A surface that mixes amide side chains, exposed backbone and tyrosine rings poses a double problem: a binder must replace the water around the polar groups with well-placed hydrogen bonds while fitting nonpolar side chains against the rings. Here a nanobody faced such a site, a helix with its neighbouring strands and loops, on a single-stranded DNA-binding protein from Bacillales. All structures and binding outcomes were a computer model's assessment of the interface, and none was measured.

Target sequence: MQNLMFVGRLTKEPNLTYSNGIAKCTFPVAVESRVGSQKRIDYLPVVLWRQAAENAAQYLVKGQRVGINGRIKTGSYEINGGPKVPSFEVEALDVQYYDAPKRN

Starting nanobody: QVQLQESGGGLVQAGGSLRLSCTTSGFTFSDYNGSWFRQAPGEEREFVGRIRPDGGSTRYADSVKGRFTISRDNAKNTFYLQMNSLKTEDTAVYYCAALDLESFSNYWGQGTQVTVSS

Structure prediction before any mutation:
Amino acid sequence: MQNLMFVGRLTKEPNLTYSNGIAKCTFPVAVESRVGSQKRIDYLPVVLWRQAAENAAQYLVKGQRVGINGRIKTGSYEINGGPKVPSFEVEALDVQYYDAPKRN
Amino acid sequence: QVQLQESGGGLVQAGGSLRLSCTTSGFTFSDYNGSWFRQAPGEEREFVGRIRPDGGSTRYADSVKGRFTISRDNAKNTFYLQMNSLKTEDTAVYYCAALDLESFSNYWGQGTQVTVSS
């Protein structure tokens, strides 16, 4: 069982791409927390798929605050001629949008 | 019945301009984002841009920044894509979409062809 929840702000515009008709939207989220007396910022790579990806790309902008409920998805990648490097992303299961423009 | 209908597509020479309209009905468009997407034959769908309900916040894909402008007229339940300095690579079927900011449900139009000739 795995669940990850946080609130933060996008540090870049959402990036929407399609592969074989499947939408993927990625954006890094800066999450501020307190460790002892010090503030700490963690940058979490968020990924959304399909309709949620299209919706996020249409709505979100750099600097916007979001709430993420998701799971950590692990993987690896290789750089030319090098060893595999572990990686992770946060696969969002639910996204809440904050700082939205006025709705009627 | 919810409906989005694109209009204004056609053939235009490179360097020219064209304005697309998306007319909406069957819902209160003033509560929605208006978005434009496009898809050329054999290519994946591409986000073009969007405009929020208040008309003050727009966002554009890098490939169209400075050339395309989105606007909206909430009284007419219509939003627009003004395309300037058109290039042959802008040739595509253009789709409008509306995103409900409460339910995050999308409604899609049927598309209109834009062809840019050299």
């Amino acid at each position: 069982m795995q669940n990850l929840m946080f609130v933060g702000r996008l540090t870049k515009e959402p990036n929407l791409t399609y592969s074989n008709g499947i939408a993927k939207c990625t954006f890094p989220v800066a999450v501020e927390s307190r460790v002892g007396s010090q503030k700490r910022i963690d940058y979490l790579p968020v990924v959304l798929w399909r309709q949620a990806a299209e919706n996020a790309a249409q709505y979100l902008v750099k600097g916007q605050r979001v709430g993420i409920n998701g799971r950590i998805k692990t993987g690896s990648y290789e750089i030319n001629g090098g060893p595999k490097v572990p990686s992770f992303e946060v696969e969002a299961l639910d996204v809440q949008y904050y700082d939205a423009p006025k709705r009627n | 019945q919810v409906q989005l209908q694109e209009s204004g597509g056609g053939l235009v020479q490179a360097g020219g301009s064209l304005r697309l309209s998306c007319t909406t009905s069957g819902f209160t468009f003033s509560d929605y984002n208006g978005s434009w997407f496009r898809q050329a034959p054999g290519e994946e769908r591409e986000f073009v841009g969007r405009i929020r309900p208040d008309g003050g916040s727009t966002r554009y894909a890098d490939s169209v920044k400075g050339r395309f402008t989105i606007s909206r007229d909430n009284a007419k339940n219509t939003f627009y894509l003004q395309m300037n300095s058109l290039k042959t690579e802008d040739t595509a079927v253009y789709y409008c979409a509306a995103l409900d900011l409460e339910s995050f449900s999308n409604y899609w139009g049927q598309g209109t062809q834009v062809t840019v000739s050299s």

Numbering ran sequentially along each chain, without an antibody scheme. At the start, the binder's CDR loops gathered around N55, Q58 and Y59 of the target helix, while its framework residues F37, E44 and R45 met the target between L16 and G21. Each variant was made from, and compared with, the working design, meaning the best binder so far.

The first variant combined D to Y at position 31 with L to F at position 101, and predicted affinity was lower. Binder D31 had no steady contact, whereas L101 in CDR3 lay against target Y59. A rigid ring may have fitted there less well than leucine, but the variant had no reliable pose to confirm this.

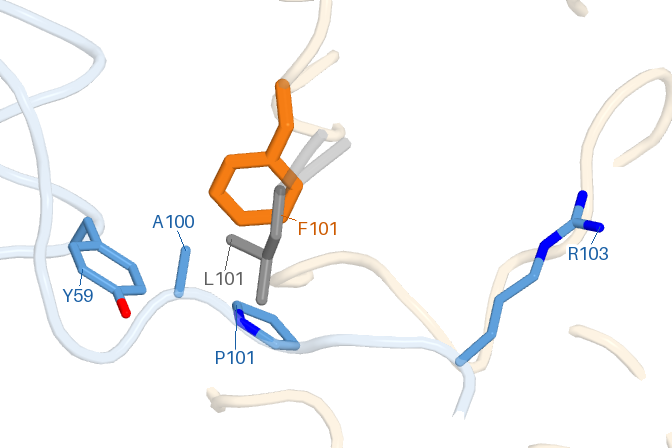
L to F at position 101 near target Y59, P101 and R103, with the old side chain gray, the new one orange and target residues blue. Throughout, dashed lines are the polar contacts of just the one model drawn; the text follows the consensus of the predictions, so the two can differ.

Pairing S to A at position 35 with N to D at position 106 reduced predicted binding. Binder S35 had hydrogen-bonded to target Q58, and N106 to target N55. Alanine lacks the hydroxyl and aspartate's side chain cannot donate a hydrogen bond, so either link could have suffered, although the new pose was uncertain.

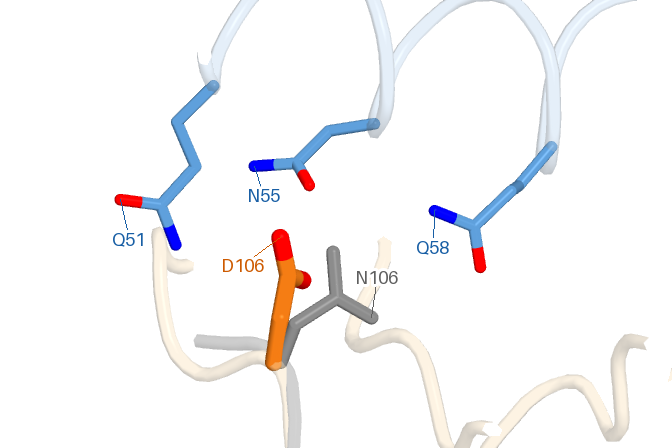
N to D at position 106, overlaid on the earlier pose beside target Q51, N55 and Q58.

S to D at position 35 with R to T at position 59 was predicted to be damaging. Binder R59 had formed a salt bridge with target E13 and a hydrogen bond to the backbone of target A57. No dependable pose emerged, but short, neutral threonine was unlikely to do either job, and aspartate brought a charge beside target Q58.

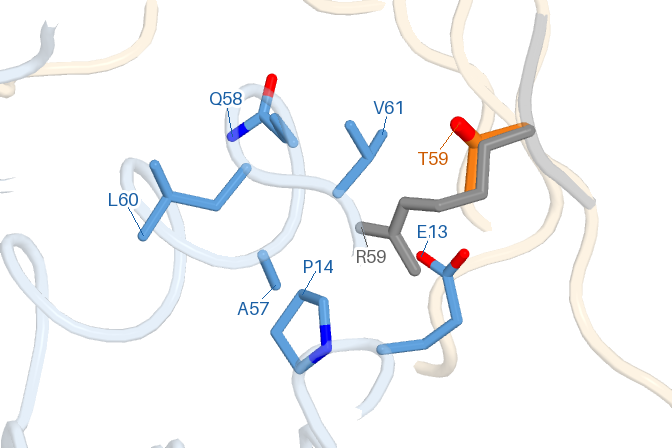
R to T at position 59, overlaid on the earlier pose near target E13, P14 and A57.

A variant carrying S to E at position 35 and N to F at position 106 was inferior by the score. Both edits put larger side chains where compact ones had bonded to target Q58 and N55. Crowding was a plausible cause, though the model could not place this binder confidently.

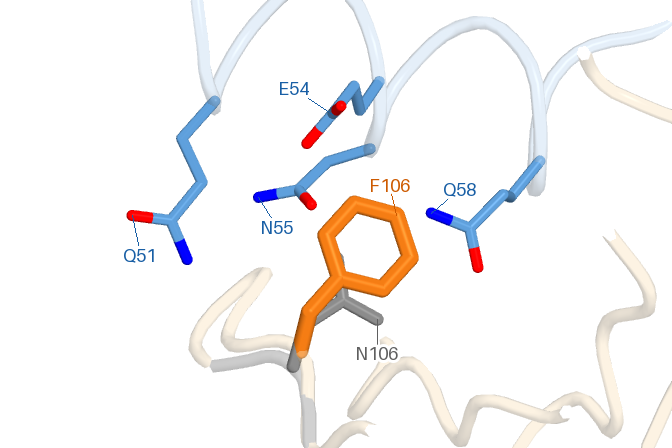
N to F at position 106, set on the earlier pose among target E54, N55 and Q58.

With R to Q at position 50 and R to H at position 52, predicted affinity fell. These CDR2 arginines had reached the target backbone at Q58 and Y59, respectively. The loss of reach or positive charge at one of them may have mattered, but the unresolved pose could not show which.

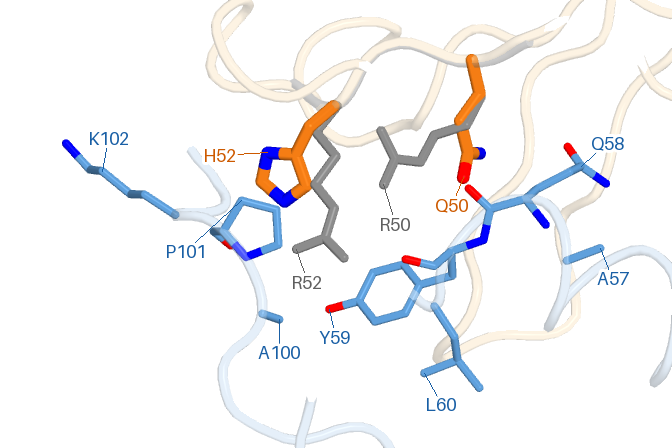
R to Q at position 50 and R to H at position 52, set on the earlier pose near target Q58, Y59 and P101.

Predicted binding was reduced by R to E at position 59 together with F to E at position 104. The first edit put a negative charge where arginine had paired with target E13, and the second removed a ring that had rested on target Y97. With no trustworthy pose, repulsion and lost packing both remained possible.

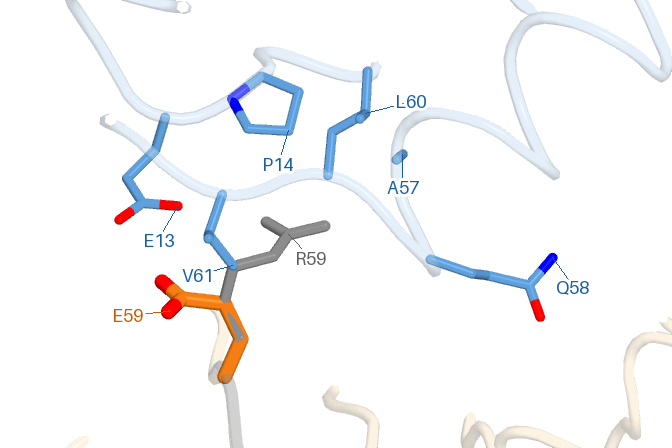
R to E at position 59, overlaid on the earlier pose beside target E13, P14 and V61.

Next came P to A at position 53 with N to T at position 106, and predicted affinity was higher. Binder N106 had hydrogen-bonded to target N55 alone, whereas T106 bonded to both N55 and Q58, as suits a hydroxyl able to donate and accept. Binder A53 only grazed target K102, where proline had made no steady contact.

Elsewhere, binder F37 gained packing on target Y18 and binder D54 on target P101, while binder N33 lost its bond to the target Q58 backbone. Neither edit could be credited alone, and both entered the working design.

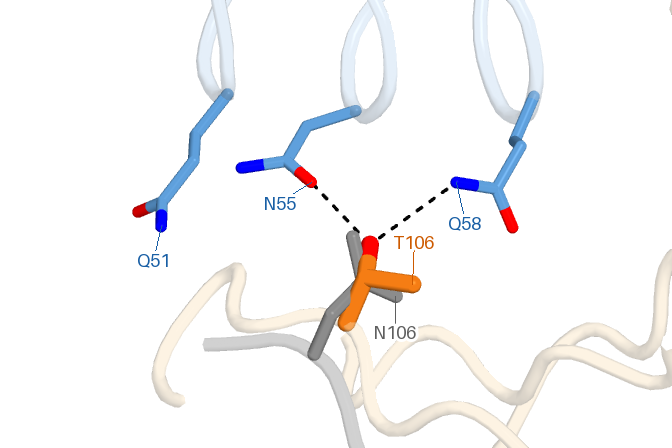
N to T at position 106, with target Q51, N55 and Q58.

D to W at position 31 plus F to Y at position 104 was inferior to this new working design by the score. Binder D31 had by now formed a salt bridge with target R103, which tryptophan exchanged for packing on target R103 and N104. Binder F104 had nestled against target N55, Y59 and Y97 and bonded to N55 through its backbone, but tyrosine made only a backbone bond to target Q51. Binder R52 also lost its bond to target Y59. The added hydroxyl may have displaced the ring.

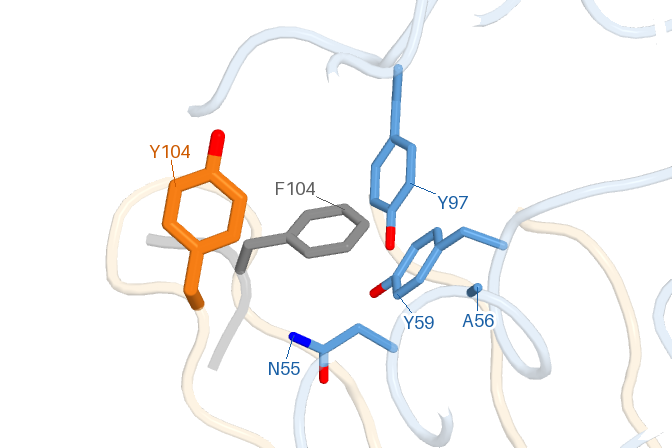
F to Y at position 104 among target N55, Y59 and Y97.

Predicted affinity was much lower after D to P at position 31 and L to Y at position 99. Binder L99 had sat against target N55, Q58 and Y59, where tyrosine may have been too bulky, and proline could not keep the salt bridge to target R103. The model found no convincing pose.

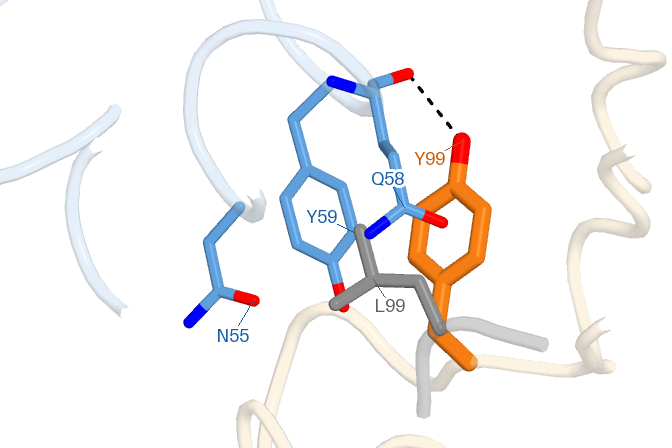
L to Y at position 99, facing target N55, Q58 and Y59.

Combining A to P at position 53 with L to F at position 99 was predicted to be severely damaging. The pose became uncertain. Since proline had been compatible with the starting interface and alanine barely reached the target, suspicion fell more on the ring that replaced leucine against the helix.

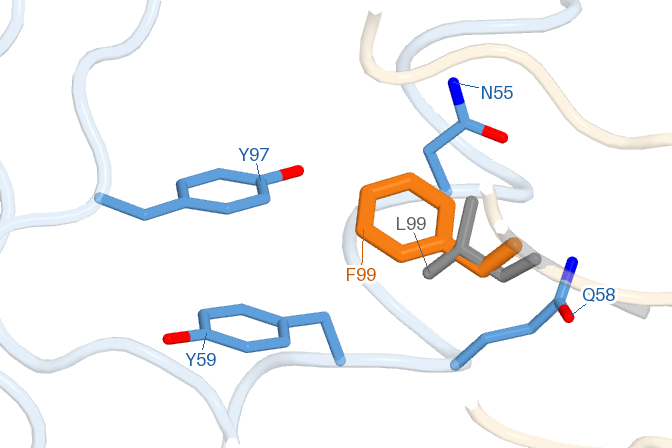
L to F at position 99, with target N55, Q58, Y59 and Y97.

S to V at position 30 and L to T at position 99 together greatly reduced predicted binding. Binder S30 had only brushed target N104. Threonine, shorter and more polar than leucine, may have covered the target helix poorly, though no reliable structure showed this.

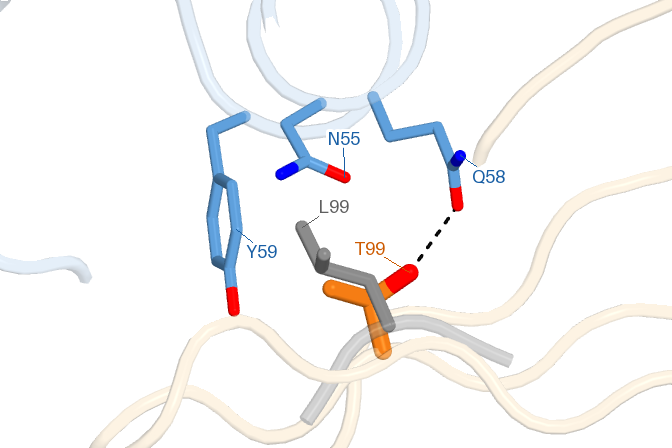
L to T at position 99 beside target N55, Q58 and Y59.

D to Q at position 31 with R to F at position 52 was predicted to be advantageous. Binder Q31 made no steady contact, giving up the salt bridge to target R103, and F52 traded arginine's bond to the target Y59 backbone for packing on target V61 and P101. Covering these nonpolar residues with a ring plausibly outweighed the lost polar links.

Binder N33 and R50 gained bonds to the target backbone at Q58 and A57, and the binder's T106 backbone gained one to target N55. Binder S35, F37 and D54 each lost some packing. Both edits were carried forward.

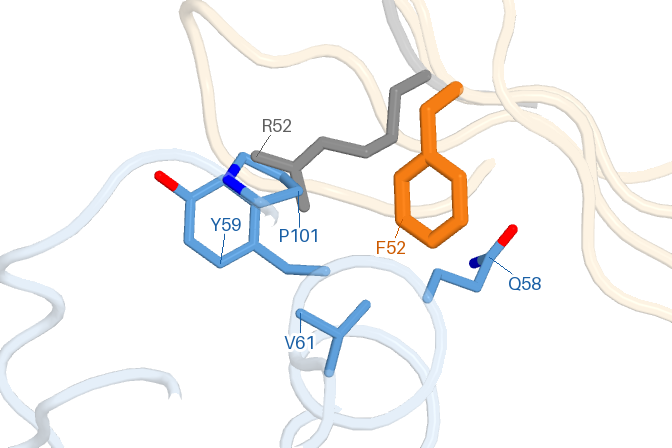
R to F at position 52 near target Y59, V61 and P101.

The variant with F to Y at position 52 and F to R at position 104 was far inferior by the score. Both phenylalanines had occupied largely nonpolar patches, the first at target V61 and P101, the second at target Y59 and Y97. A hydroxyl or a charge could be costly to bury there, but the new contacts were unresolved.

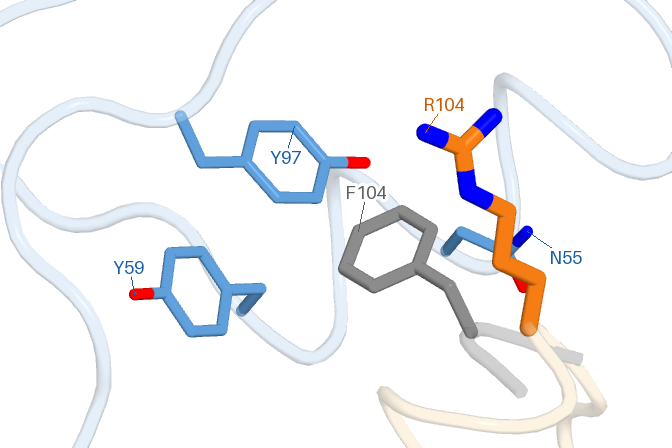
F to R at position 104, with target N55, Y59 and Y97.

R to K at position 59 alongside L to Y at position 99 lowered predicted affinity sharply. Lysine kept the charge that had paired with target E13, though with less reach. As with the earlier tyrosine at position 99, no credible pose remained, again suggesting a poor fit against the helix.

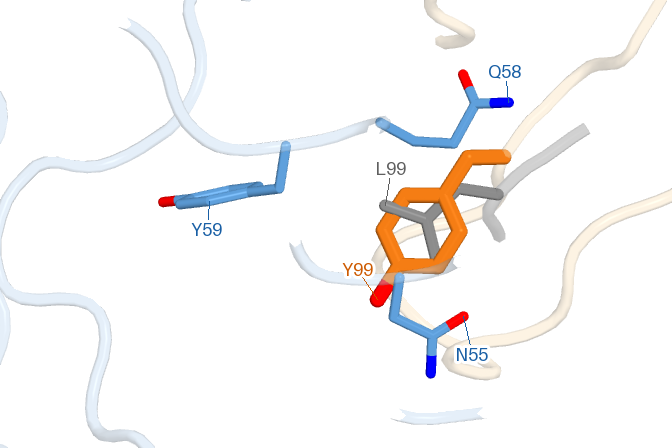
L to Y at position 99 next to target N55, Q58 and Y59.

Predicted binding was improved by R to K at position 50 with E to G at position 102. Binder K50 kept arginine's packing on target Q58 and its bond to the target A57 backbone, and added a bond to the target L60 backbone. Its compact ammonium group may have fitted better between those carbonyls.

Binder position 102 had no steady contact before or after, so contacts could not explain any contribution from glycine. Binder F52 gained packing on target Y59 and R103, and binder S35 on target Q58, while binder T106 lost its backbone bond. The working design took on both edits.

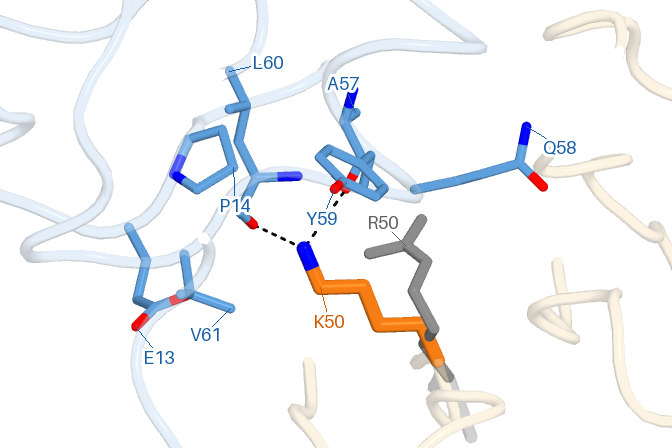
R to K at position 50 among target A57, Q58 and L60.

N to D at position 33 with S to R at position 35 gave much lower predicted affinity. Binder N33 had only skimmed the helix, but S35 had both touched and hydrogen-bonded to target Q58. Arginine probably needed more room than that spot offered, although the pose was too uncertain to tell.

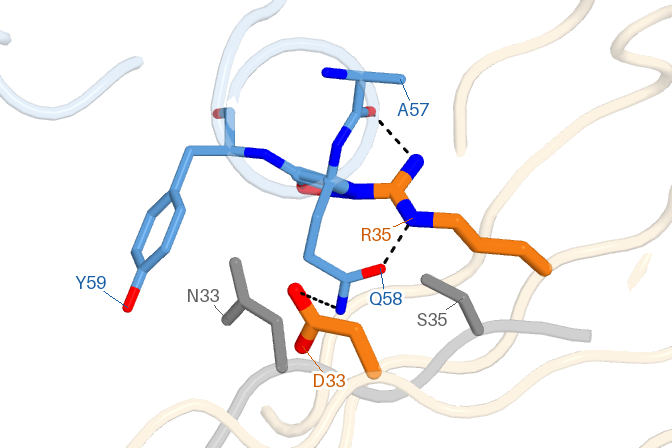
N to D at position 33 and S to R at position 35, with target A57, Q58 and Y59.

When S to R at position 35 was joined by L to E at position 99, predicted binding was greatly reduced. Two neutral neighbours of target Q58 had become charged, and the model settled on no clear pose. Crowding and the loss of leucine's nonpolar cover were both reasonable explanations.

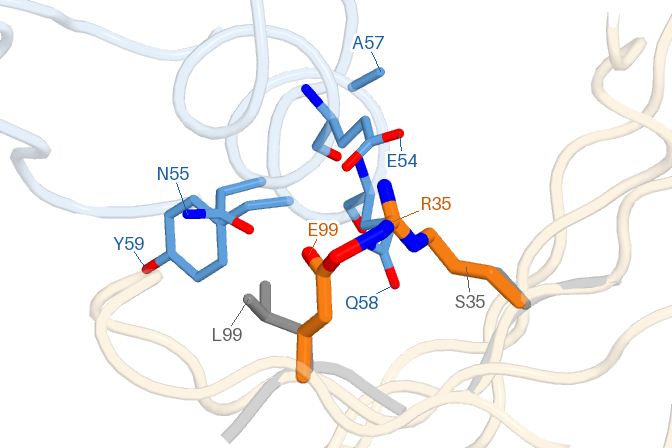
S to R at position 35 and L to E at position 99, overlaid on the earlier pose near target N55, Q58 and Y59.

D to Q at position 54 plus S to E at position 105 was inferior by the score. Binder D54 had formed a salt bridge with target R103, whereas glutamine made no steady contact, and binder F52 also lost its packing on that arginine. Binder position 105 barely reached target N55 in either form, so the lost charge pair seemed the likelier cause.

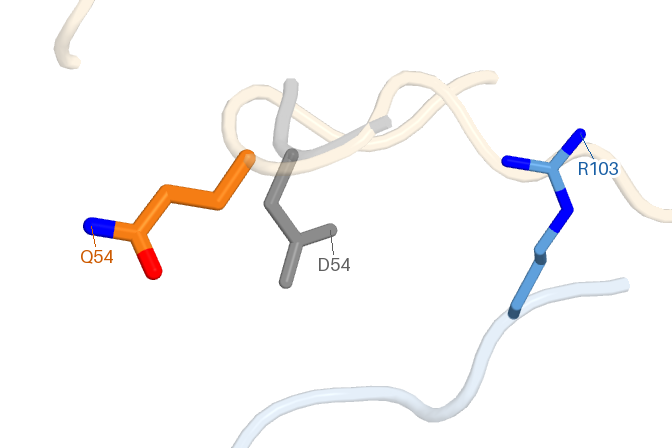
D to Q at position 54 beside target R103.

Together, N to D at position 33 and F to Y at position 104 were predicted to be highly damaging. No reliable pose was found. Tyrosine may again have disturbed the ring's seat against target Y59 and Y97, though the new charge near the helix could also have contributed.

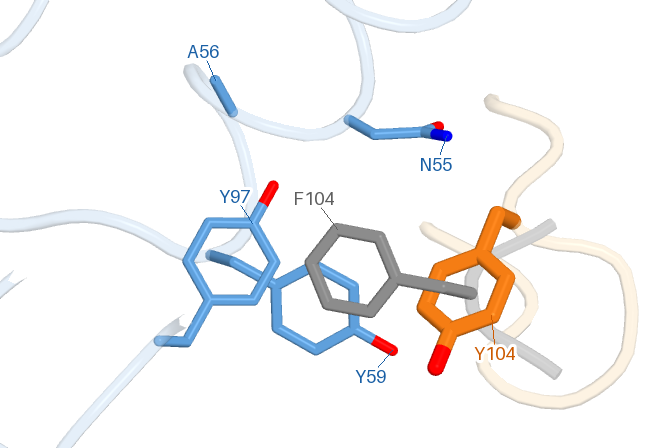
F to Y at position 104 near target N55, A56, Y59 and Y97.

The best design overall carried D to Q at position 31, R to K at position 50, R to F at position 52, P to A at position 53, E to G at position 102 and N to T at position 106. Its predicted affinity was far higher than that of the starting nanobody, and its interface was modelled with moderate confidence.

Final nanobody: QVQLQESGGGLVQAGGSLRLSCTTSGFTFSQYNGSWFRQAPGEEREFVGKIFADGGSTRYADSVKGRFTISRDNAKNTFYLQMNSLKTEDTAVYYCAALDLGSFSTYWGQGTQVTVSS

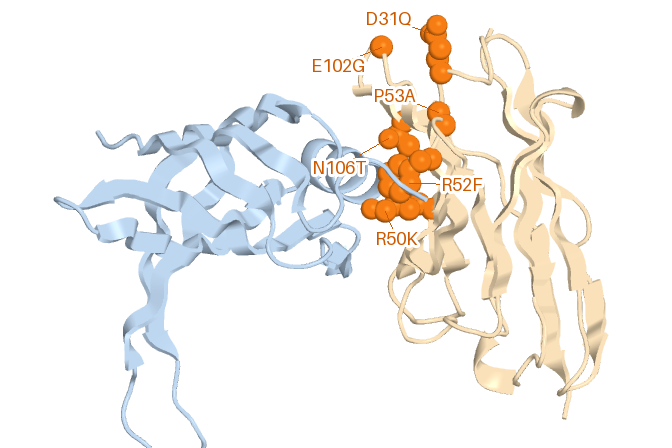
The whole final complex, with the target pale blue, the binder pale orange and side chains that differ from the start as orange spheres.

Because the edits came in pairs, preferences at single positions remained inferences. The predictions favored a binder that met target N55 and Q58 with small hydroxyl side chains, S35 and T106, and reached the backbone at the helix's end with K50. They favored nonpolar cover around target Y59 from binder F52, L99, L101 and F104, and complementary charges at the edges, with binder R59 facing target E13 and binder D54 facing target R103. The binder's framework residues F37, E44, R45 and W108 also carried contacts but were never varied. The changes to avoid, by these predictions, were bulk or charge at binder positions 35 and 106, aromatic or polar replacements for L99, a hydroxyl or charge at position 104, and loss of either of those salt bridges.